# Redesigning a minibinder against a phage tail assembly chaperone

The target is a phage tail assembly chaperone from Hyphomicrobiales.

Target sequence: MKLSAIRSSGKKAEKGAWVDGLPGAGDLALQVRAFGNSDYARRRLALYEAEPAENRPRGVLLPDIQKRHEDILLVETILTGWRNLEDDEGPITYSSERAAELIGEPDSDFRLLVVTAANSVRDAGKLDLEEAAGNSKKRSAGD

Starting binder sequence: MSERERLIEFLENLEARIEQYREAIESGKLSEGKERAYRIFIEEDADERQEIIRRLRERRRRR

Predicted complex (target, then binder):
Amino acid sequence: MKLSAIRSSGKKAEKGAWVDGLPGAGDLALQVRAFGNSDYARRRLALYEAEPAENRPRGVLLPDIQKRHEDILLVETILTGWRNLEDDEGPITYSSERAAELIGEPDSDFRLLVVTAANSVRDAGKLDLEEAAGNSKKRSAGD
Amino acid sequence: MSERERLIEFLENLEARIEQYREAIESGKLSEGKERAYRIFIEEDADERQEIIRRLRERRRRR
Repeated sequence: MKLSAIRSSGKKAEKGAWVDGLPGAGDLALQVRAFGNSDYARRRLALYEAEPAENRPRGVLLPDIQKRHEDILLVETILTGWRNLEDDEGPITYSSERAAELIGEPDSDFRLLVVTAANSVRDAGKLDLEEAAGNSKKRSAGD
Repeated sequence: MSERERLIEFLENLEARIEQYREAIESGKLSEGKERAYRIFIEEDADERQEIIRRLRERRRRR
């Protein structure tokens, strides 16, 4: 696999991709980076290490703390935009503040859509890397 | 605390989260969307777990 194929995936991860056709979401489109991207991984470990010990007894984050970290990660490292999102007052312009409110709602359906969209980008990125390797030659095992 | 010890502690956190999500899915009480999200979280946690294990093995071999 060429280094340029890996760097291409990194560029896609920086901005993310537009995902539409999400279940039950009509024409909503989300711009998301791949779930588990390198910024996500680094920020997640940093959040864990910065968390006071009383919030991670025996090294395991309390459930509410875990959710807070996940919400921060989705807002900061995953969701970068949307289109066709409205409330009773009309269209909602993307902002990280508004994203944090929507993702943070109890049992947020929006949060679940963000996770689903980010996973689809992650899956597409894995396929792109496999195709690049196959196009340059068959997999090294002679597949 | 050494980097190795920090990574092991974080690894224990990832393993506990995977178990928590699996138990929730097995309970049969999650909505379809929530179960889907939890399976995605398990997959991500498992991938990160494997990366942490890889880093721990690389450090041992360089000794």

All structures and binding outcomes here are computed predictions, not measurements.

Step 1. With Glu9→Ala, Glu43→Gln and Glu48→Phe, the binder is predicted to perform about like the starting design. In helix 1, Ala9 gives up a salt bridge to target Arg56, leaving a backbone hydrogen bond to target Tyr48. In helix 2, Gln43 loses salt bridges to target Arg122 and Lys126, while Phe48 trades one with target Arg44 for packing against Ala41 and Arg44. The new packing may offset the lost charge pairs. The starting design remains the parent sequence, the best so far, on which the next step builds.

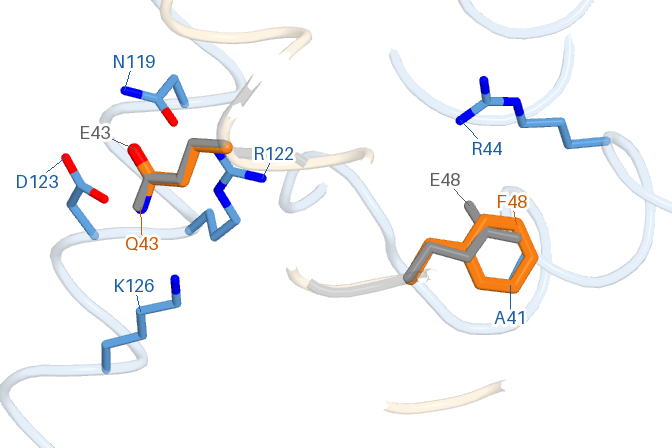
Glu43→Gln and Glu48→Phe, with old side chains gray, new ones orange, and target residues including Arg44, Arg122 and Lys126 blue. Dashes in these pictures mark polar contacts in a single prediction; the text goes by what most predictions agree on, which may be fewer bonds.

Step 2. Predicted affinity after Glu9→Asp, Arg36→Tyr and Ile40→Leu stands far below that of the parent sequence, and no reliable binding pose emerges. In the parent, Ile40 rests against target Phe35, Val115 and Asn119, while Arg36 only grazes target Thr116. Leucine branches differently from isoleucine, and aspartate has less reach than glutamate, so even these conservative replacements could spoil a fit.

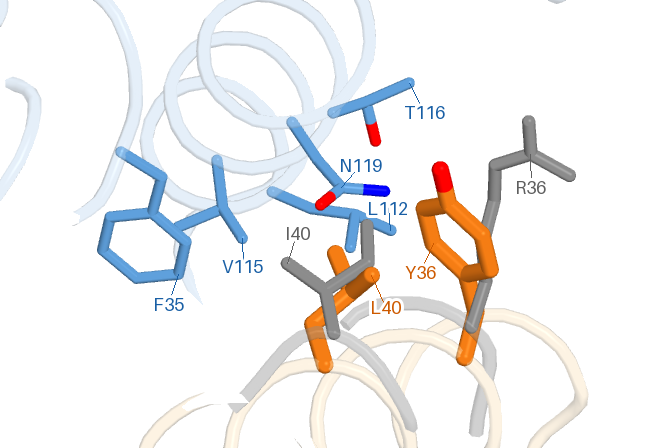
Ile40→Leu and Arg36→Tyr beside target Phe35, Val115, Thr116 and Asn119.

Step 3. In the models, Glu9→Gln, Phe41→His and Glu43→Leu appear to compromise binding severely, leaving the binder's placement uncertain. Phe41 ordinarily lies against target Phe35 and Val115, a nonpolar patch that probably suits histidine less well. The other two replacements remove charges that pair with target Arg56, Arg122 and Lys126.

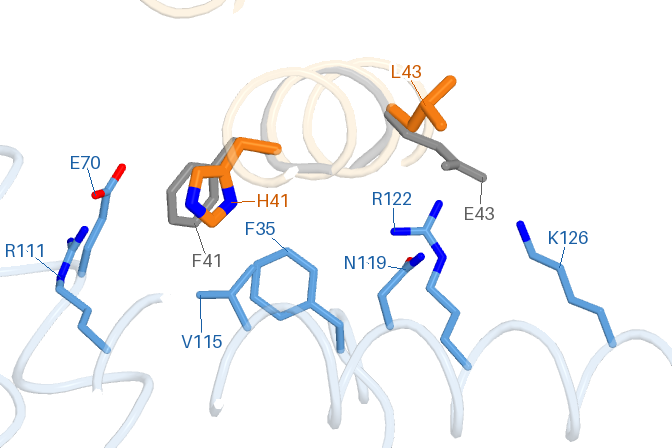
Glu43→Leu and Phe41→His laid onto the parent's pose, near target Phe35, Val115, Arg122 and Lys126.

Step 4. The combination Tyr21→Ser, Ile40→Leu and Glu48→Tyr is a large predicted regression from the parent sequence. There is no trustworthy complex to inspect. Binder Tyr21 has no stable target contact to lose, whereas replacing Glu48 removes the charge facing target Arg44. Ile40→Leu has now appeared in two failures, which raises suspicion without isolating it.

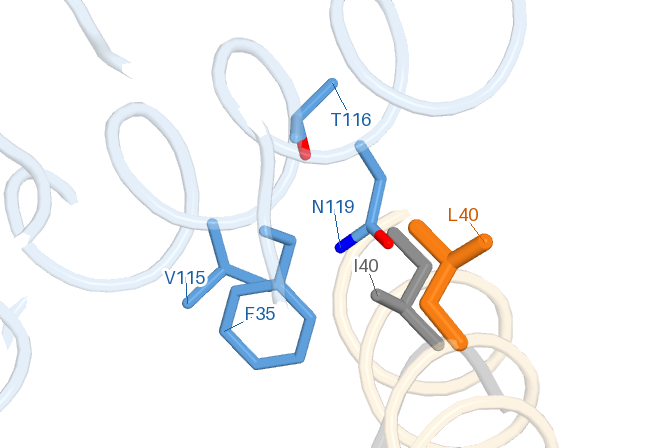
Ile40→Leu among target Phe35, Val115, Thr116 and Asn119.

Step 5. Carrying Asn13→Gln, Glu43→Trp and Glu44→Trp, the binder is expected to hold the target much more loosely, and it cannot be placed with confidence. The parent's Asn13 hydrogen-bonds to the backbone of target Leu61, a kind of contact sensitive to side-chain length. Both glutamates pair with target Arg122, so two adjacent tryptophans remove complementary charge and may also crowd the surface.

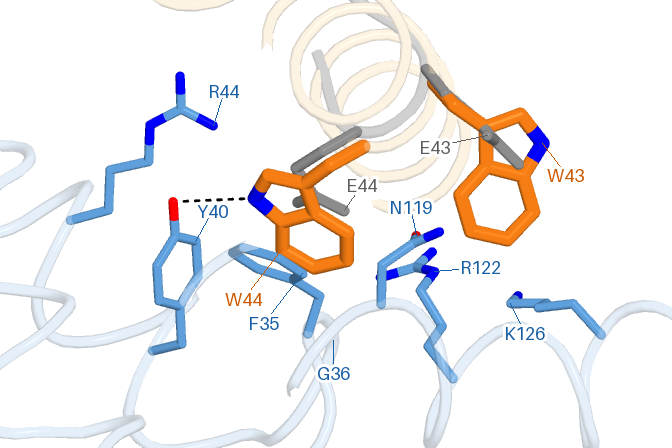
Glu44→Trp and Glu43→Trp with target Phe35, Tyr40, Arg122 and Lys126.

Step 6. Arg6→His, Glu9→Tyr and Glu12→Asp seem to hurt predicted binding badly, again without a dependable pose. All three sit in helix 1, where Arg6 pairs with target Glu49 and Glu9 with target Arg56. Losing these salt bridges plausibly matters more than shortening Glu12, which only brushes target Arg58 and Val60.

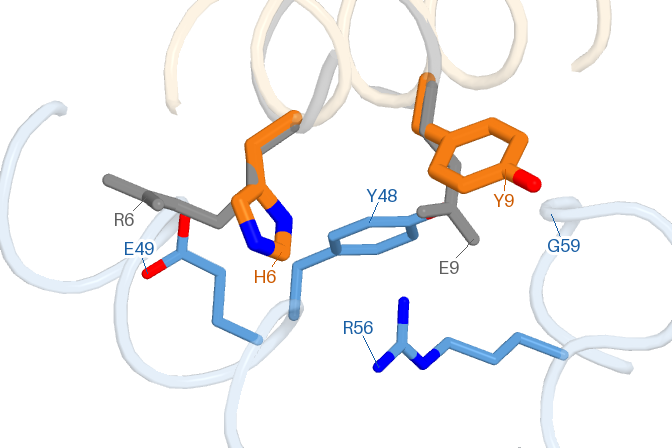
Glu9→Tyr and Arg6→His laid onto the parent's pose, near target Tyr48, Glu49 and Arg56.

Step 7. With Leu14→Ile, Arg17→Val and Glu48→Leu, the binder is predicted to outperform the parent sequence. Arg17 forms a salt bridge with target Glu70 but also sits near the positive charge of target Arg44. Val17 sheds both interactions and still packs against target Gln66. Leu48 gives up the salt bridge to target Arg44 and, like Ile14, touches that residue only lightly. Relief of charge repulsion is a reasonable explanation, although no replacement is tested alone. All three are carried forward in the new parent sequence.

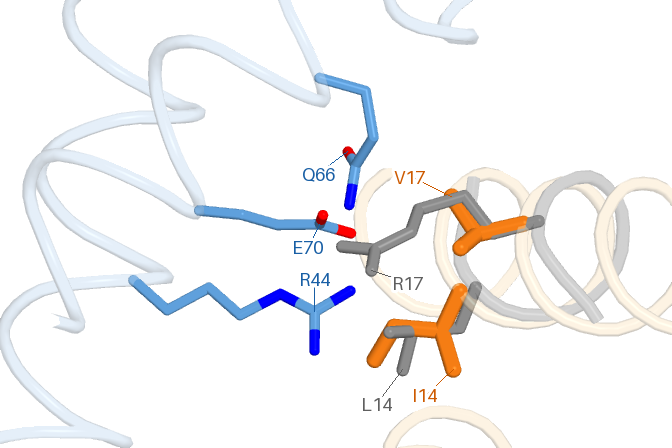
Arg17→Val and Leu14→Ile beside target Arg44, Gln66 and Glu70.

Step 8. Computed affinity after Glu43→Tyr, Asp47→Glu and Glu51→Lys falls far below that of the parent sequence. The binder shifts, none of the new helix 2 residues holds a lasting contact, and Glu9 comes away from target Gly59. The salt bridges from positions 43 and 47 to the target's Arg122–Lys126 patch disappear. Making this helix less negative may weaken its attraction to that basic surface.

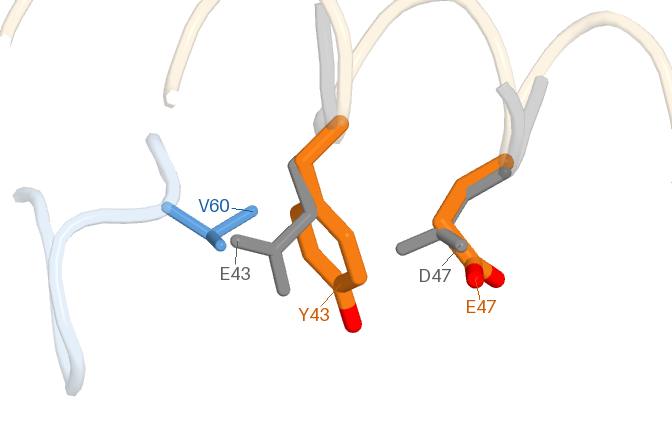
Glu43→Tyr and Asp47→Glu, with the old binder laid onto the new pose and target Val60 drawn.

Step 9. As modelled, Arg6→Tyr, Glu44→Val and Asp45→Tyr appear to weaken binding greatly. New contacts do form: Tyr6 lies against target Tyr48 and Glu49, and Tyr45 hydrogen-bonds to target Arg44, Gln66 and Glu70. However, each replacement removes a salt bridge, and Val44 loses a hydrogen bond to the backbone of target Gly36. Binder Glu9 and Tyr21 also lose hydrogen bonds, to target Tyr48 and Glu70 respectively. The gains apparently fail to cover these losses.

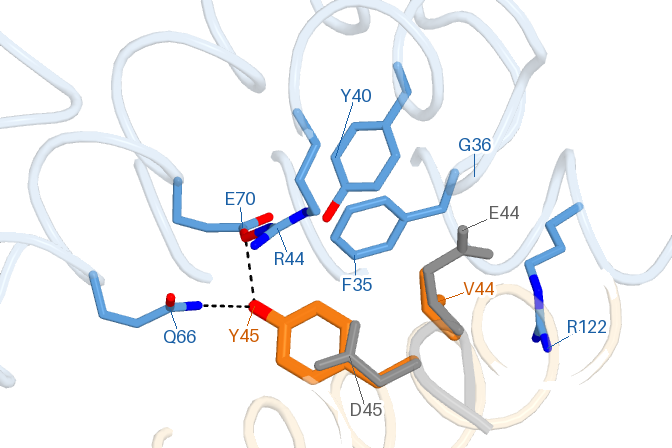
Glu44→Val and Asp45→Tyr with target Phe35, Gly36, Arg44, Gln66, Glu70 and Arg122.

Step 10. Ala37→Phe, Glu43→Gln and Glu44→Phe amount to a steep predicted decline from the parent sequence. Phe37 gains packing against target Arg111 and Val115, and Phe44 retains contact with target Phe35 and Tyr40. Both glutamates' salt bridges go, as does the hydrogen bond to target Gly36, although Asp47 picks up target Arg122. Since Gln43 is tolerated in step 1, the phenylalanines are the likelier cause.

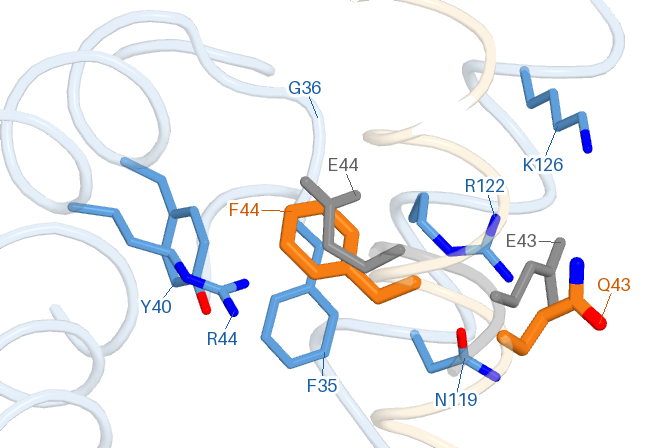
Glu44→Phe and Glu43→Gln near target Phe35, Gly36, Tyr40 and Arg122.

Step 11. Given Val17→Phe, Ala37→Lys and Glu51→Leu, the binder is predicted to bind far more loosely. Its pose moves, leaving Phe17 and Lys37 without stable partners and Leu51 just skimming target Ala41. Binder Glu44 also loses its salt bridge to target Arg122. The rigid ring may fit poorly beside target Gln66, or lysine may be ill suited to the nonpolar target residues Leu112 and Val115.

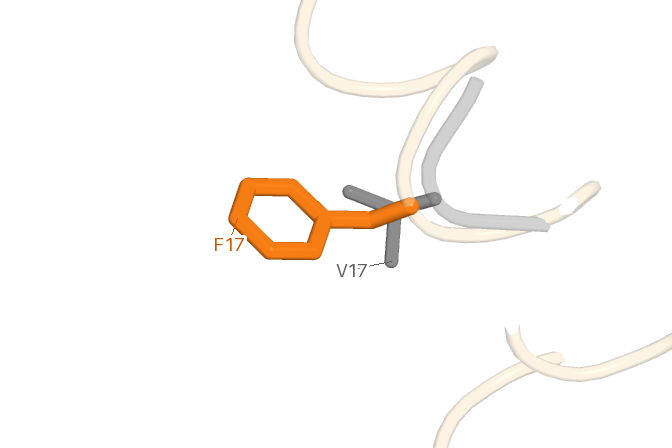
Val17→Phe, with the old binder laid onto the new pose and no target residue near enough to draw.

Step 12. Tyr21→Arg, Ile40→Ser and Phe41→Trp seem roughly neutral for predicted binding. Arg21 turns a hydrogen bond with target Glu70 into a salt bridge. Ser40 lets go of target Phe35 and Val115 but hydrogen-bonds to Asn119, while Trp41 reaches target Leu74 and hydrogen-bonds to target Tyr40. Elsewhere, Glu43 loses its pairing with target Lys126. The larger ring may compensate for the smaller residue next to it, so isoleucine at 40 is not indispensable. The parent sequence is retained.

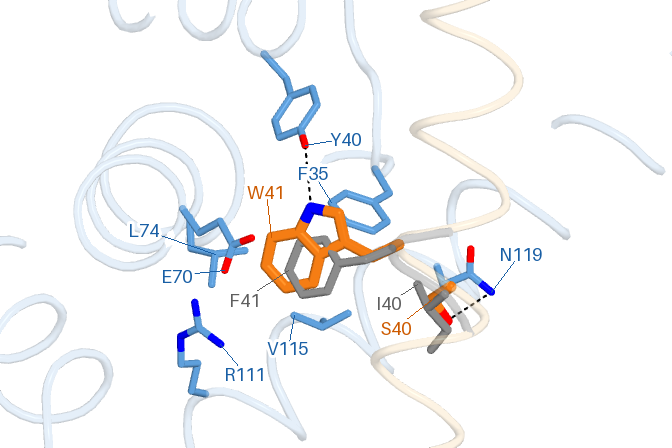
Phe41→Trp and Ile40→Ser among target Phe35, Tyr40, Leu74, Val115 and Asn119.

Step 13. With Glu9→Arg, Ala16→Leu and Leu48→Ser, the modelled binder underperforms the parent sequence by a wide margin. Arg9 loses the salt bridge to target Arg56 and keeps only a faint contact with target Tyr48. Leu16 meets target Val60 as alanine does, and Ser48 makes no consistent contact. Reversing the charge that faces Arg56 is a plausible main cost.

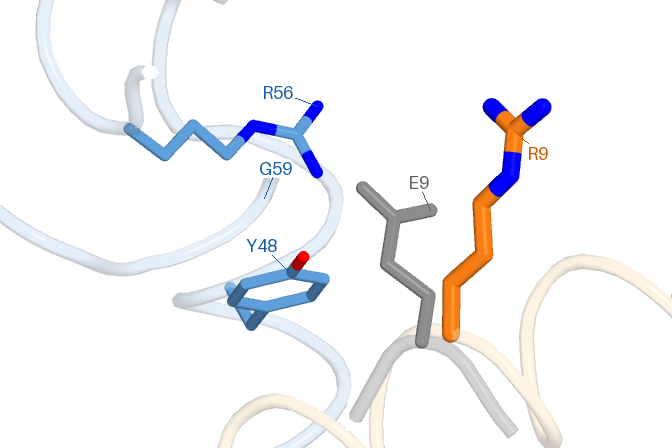
Glu9→Arg beside target Tyr48, Arg56 and Gly59.

Step 14. Predicted affinity after Glu12→His, Ala37→Ser and Glu43→Ser stands above that of the parent sequence. Glu43 pairs with target Arg122 and Lys126 but also lies near the negative target residue Asp123. Ser43 avoids that repulsion and hydrogen-bonds to Arg122, which gains a salt bridge from binder Asp47. His12 and Ser37 make only glancing contacts, so position 43 offers the clearest explanation, though an unproven one. All three replacements enter the parent sequence.

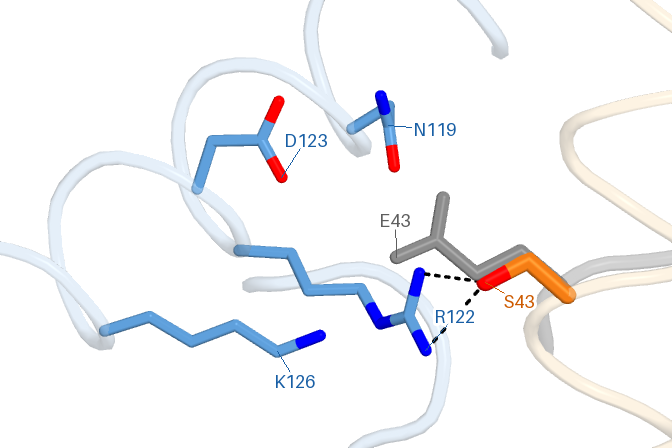
Glu43→Ser with target Asn119, Arg122, Asp123 and Lys126.

Step 15. In the prediction, Ala16→Val, Ser43→Lys and Leu48→Tyr appear to compromise binding. Lys43 pairs with target Asp123 but brings positive charge close to target Arg122, mirroring the conflict that glutamate faces. Val16 still meets target Val60, and binder Tyr48 adds a hydrogen bond to the backbone of target Ala41. The new repulsion may outweigh the added contacts.

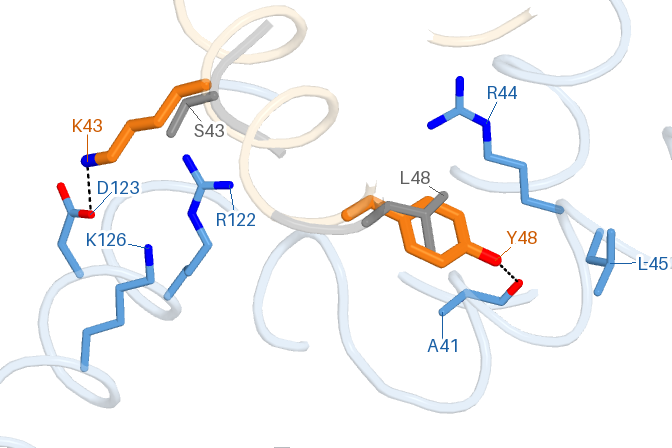
Ser43→Lys and Leu48→Tyr near target Ala41, Arg44, Arg122 and Asp123.

Step 16. The set Arg6→Glu, Ile40→Leu and Asp47→Glu marks a large computed regression from the parent sequence, with no credible pose. Glu6 puts a negative charge where arginine pairs with target Glu49, and lengthening Asp47 could disturb its bridge to target Arg122. Leucine at 40 accompanies an unresolved complex for the third time.

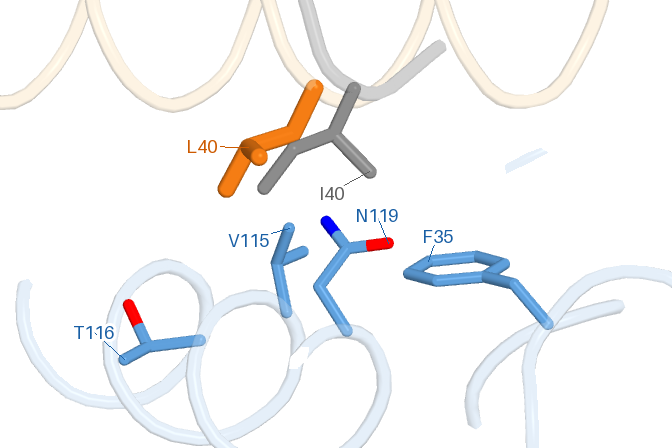
Ile40→Leu beside target Phe35, Val115, Thr116 and Asn119.

Step 17. Bearing Val17→Leu, Phe41→Trp and Glu44→Tyr, the binder is expected to hold the target more loosely. Leu17 keeps its contact with target Gln66, Trp41 extends to target Tyr40 and Leu74, and Tyr44 also reaches target Tyr40. The contacts do not explain the decline, a reminder that broader packing need not improve a design.

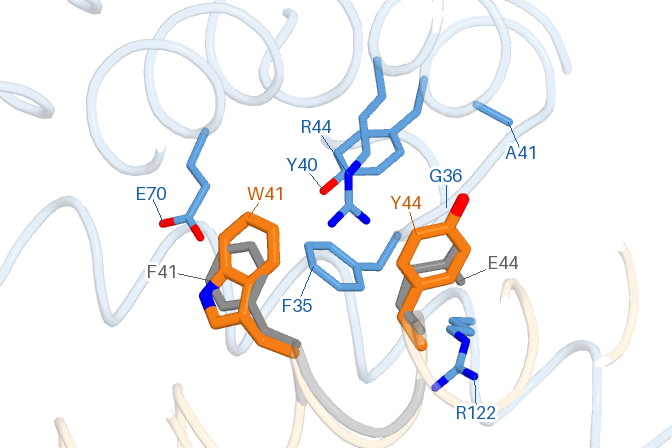
Phe41→Trp and Glu44→Tyr among target Phe35, Gly36, Tyr40 and Glu70.

Step 18. Leu7→Tyr, Asn13→Val and Lys34→Arg seem to hurt modelled binding greatly. Val13 still touches target Tyr48, but its side chain cannot hydrogen-bond to the backbone of target Leu61, and binder Phe10 loses its own packing against Tyr48. Arg34 preserves the salt bridge to target Asp107, and Tyr7 gives up only a marginal contact, which points tentatively to position 13.

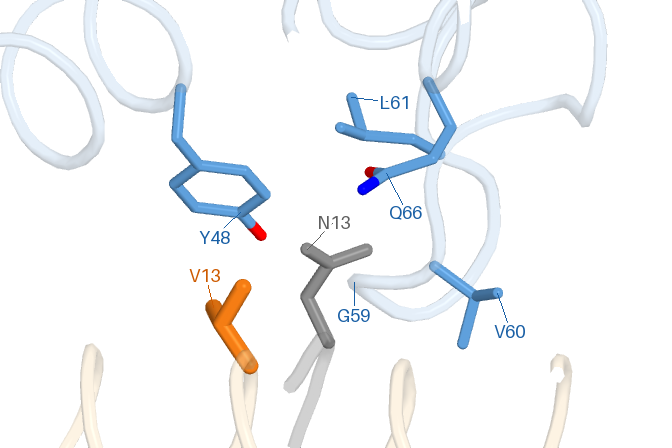
Asn13→Val with target Tyr48, Gly59, Val60, Leu61 and Gln66.

The best design overall comes from step 14 and is predicted to bind better than the start. It carries Glu12→His, Leu14→Ile, Arg17→Val, Ala37→Ser, Glu43→Ser and Glu48→Leu.

Final binder sequence: MSERERLIEFLHNIEAVIEQYREAIESGKLSEGKERSYRIFISEDADLRQEIIRRLRERRRRR

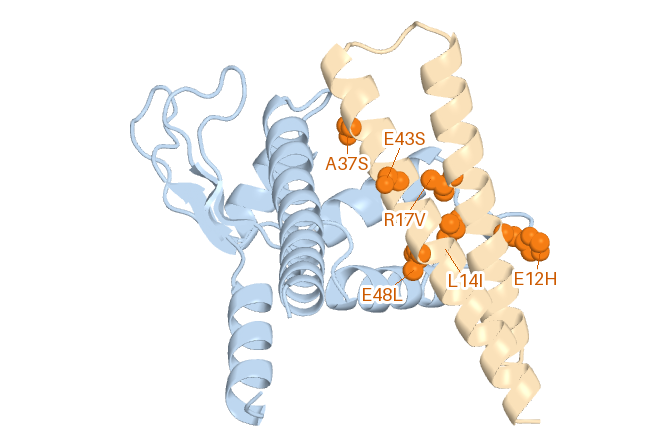
The final complex, with the target pale blue, the binder pale orange and side chains that differ from the start as orange spheres.

For this target, the predictions favor two helices that combine nonpolar packing with well-matched charges. On helix 1, aromatic Phe10 covers target Arg44, Leu45 and Tyr48, Asn13 hydrogen-bonds to the backbone of target Leu61, and Tyr21 hydrogen-bonds to target Glu70. On helix 2, Ile40 and Phe41 cover target Phe35 and Val115. Around these, binder Arg6, Glu9, Lys34, Asp45 and Asp47 pair with target Glu49, Arg56, Asp107, Arg44 and Arg122, respectively.

Where the target presents opposite charges close together, the predictions favor small, uncharged side chains. Both improvements include such a replacement: valine at 17, near target Arg44 and Glu70, and serine at 43, near target Arg122 and Asp123. Leucine at binder position 48 can pack against target Arg44 in place of a salt bridge.

The predictions disfavor designs with leucine at 40, histidine at 41, aromatic or nonpolar residues at 44, reversed charges at 6 or 9, or glutamine or valine at 13. Because every replacement is tested alongside others, these preferences are inferences, strongest where the same pattern recurs across steps.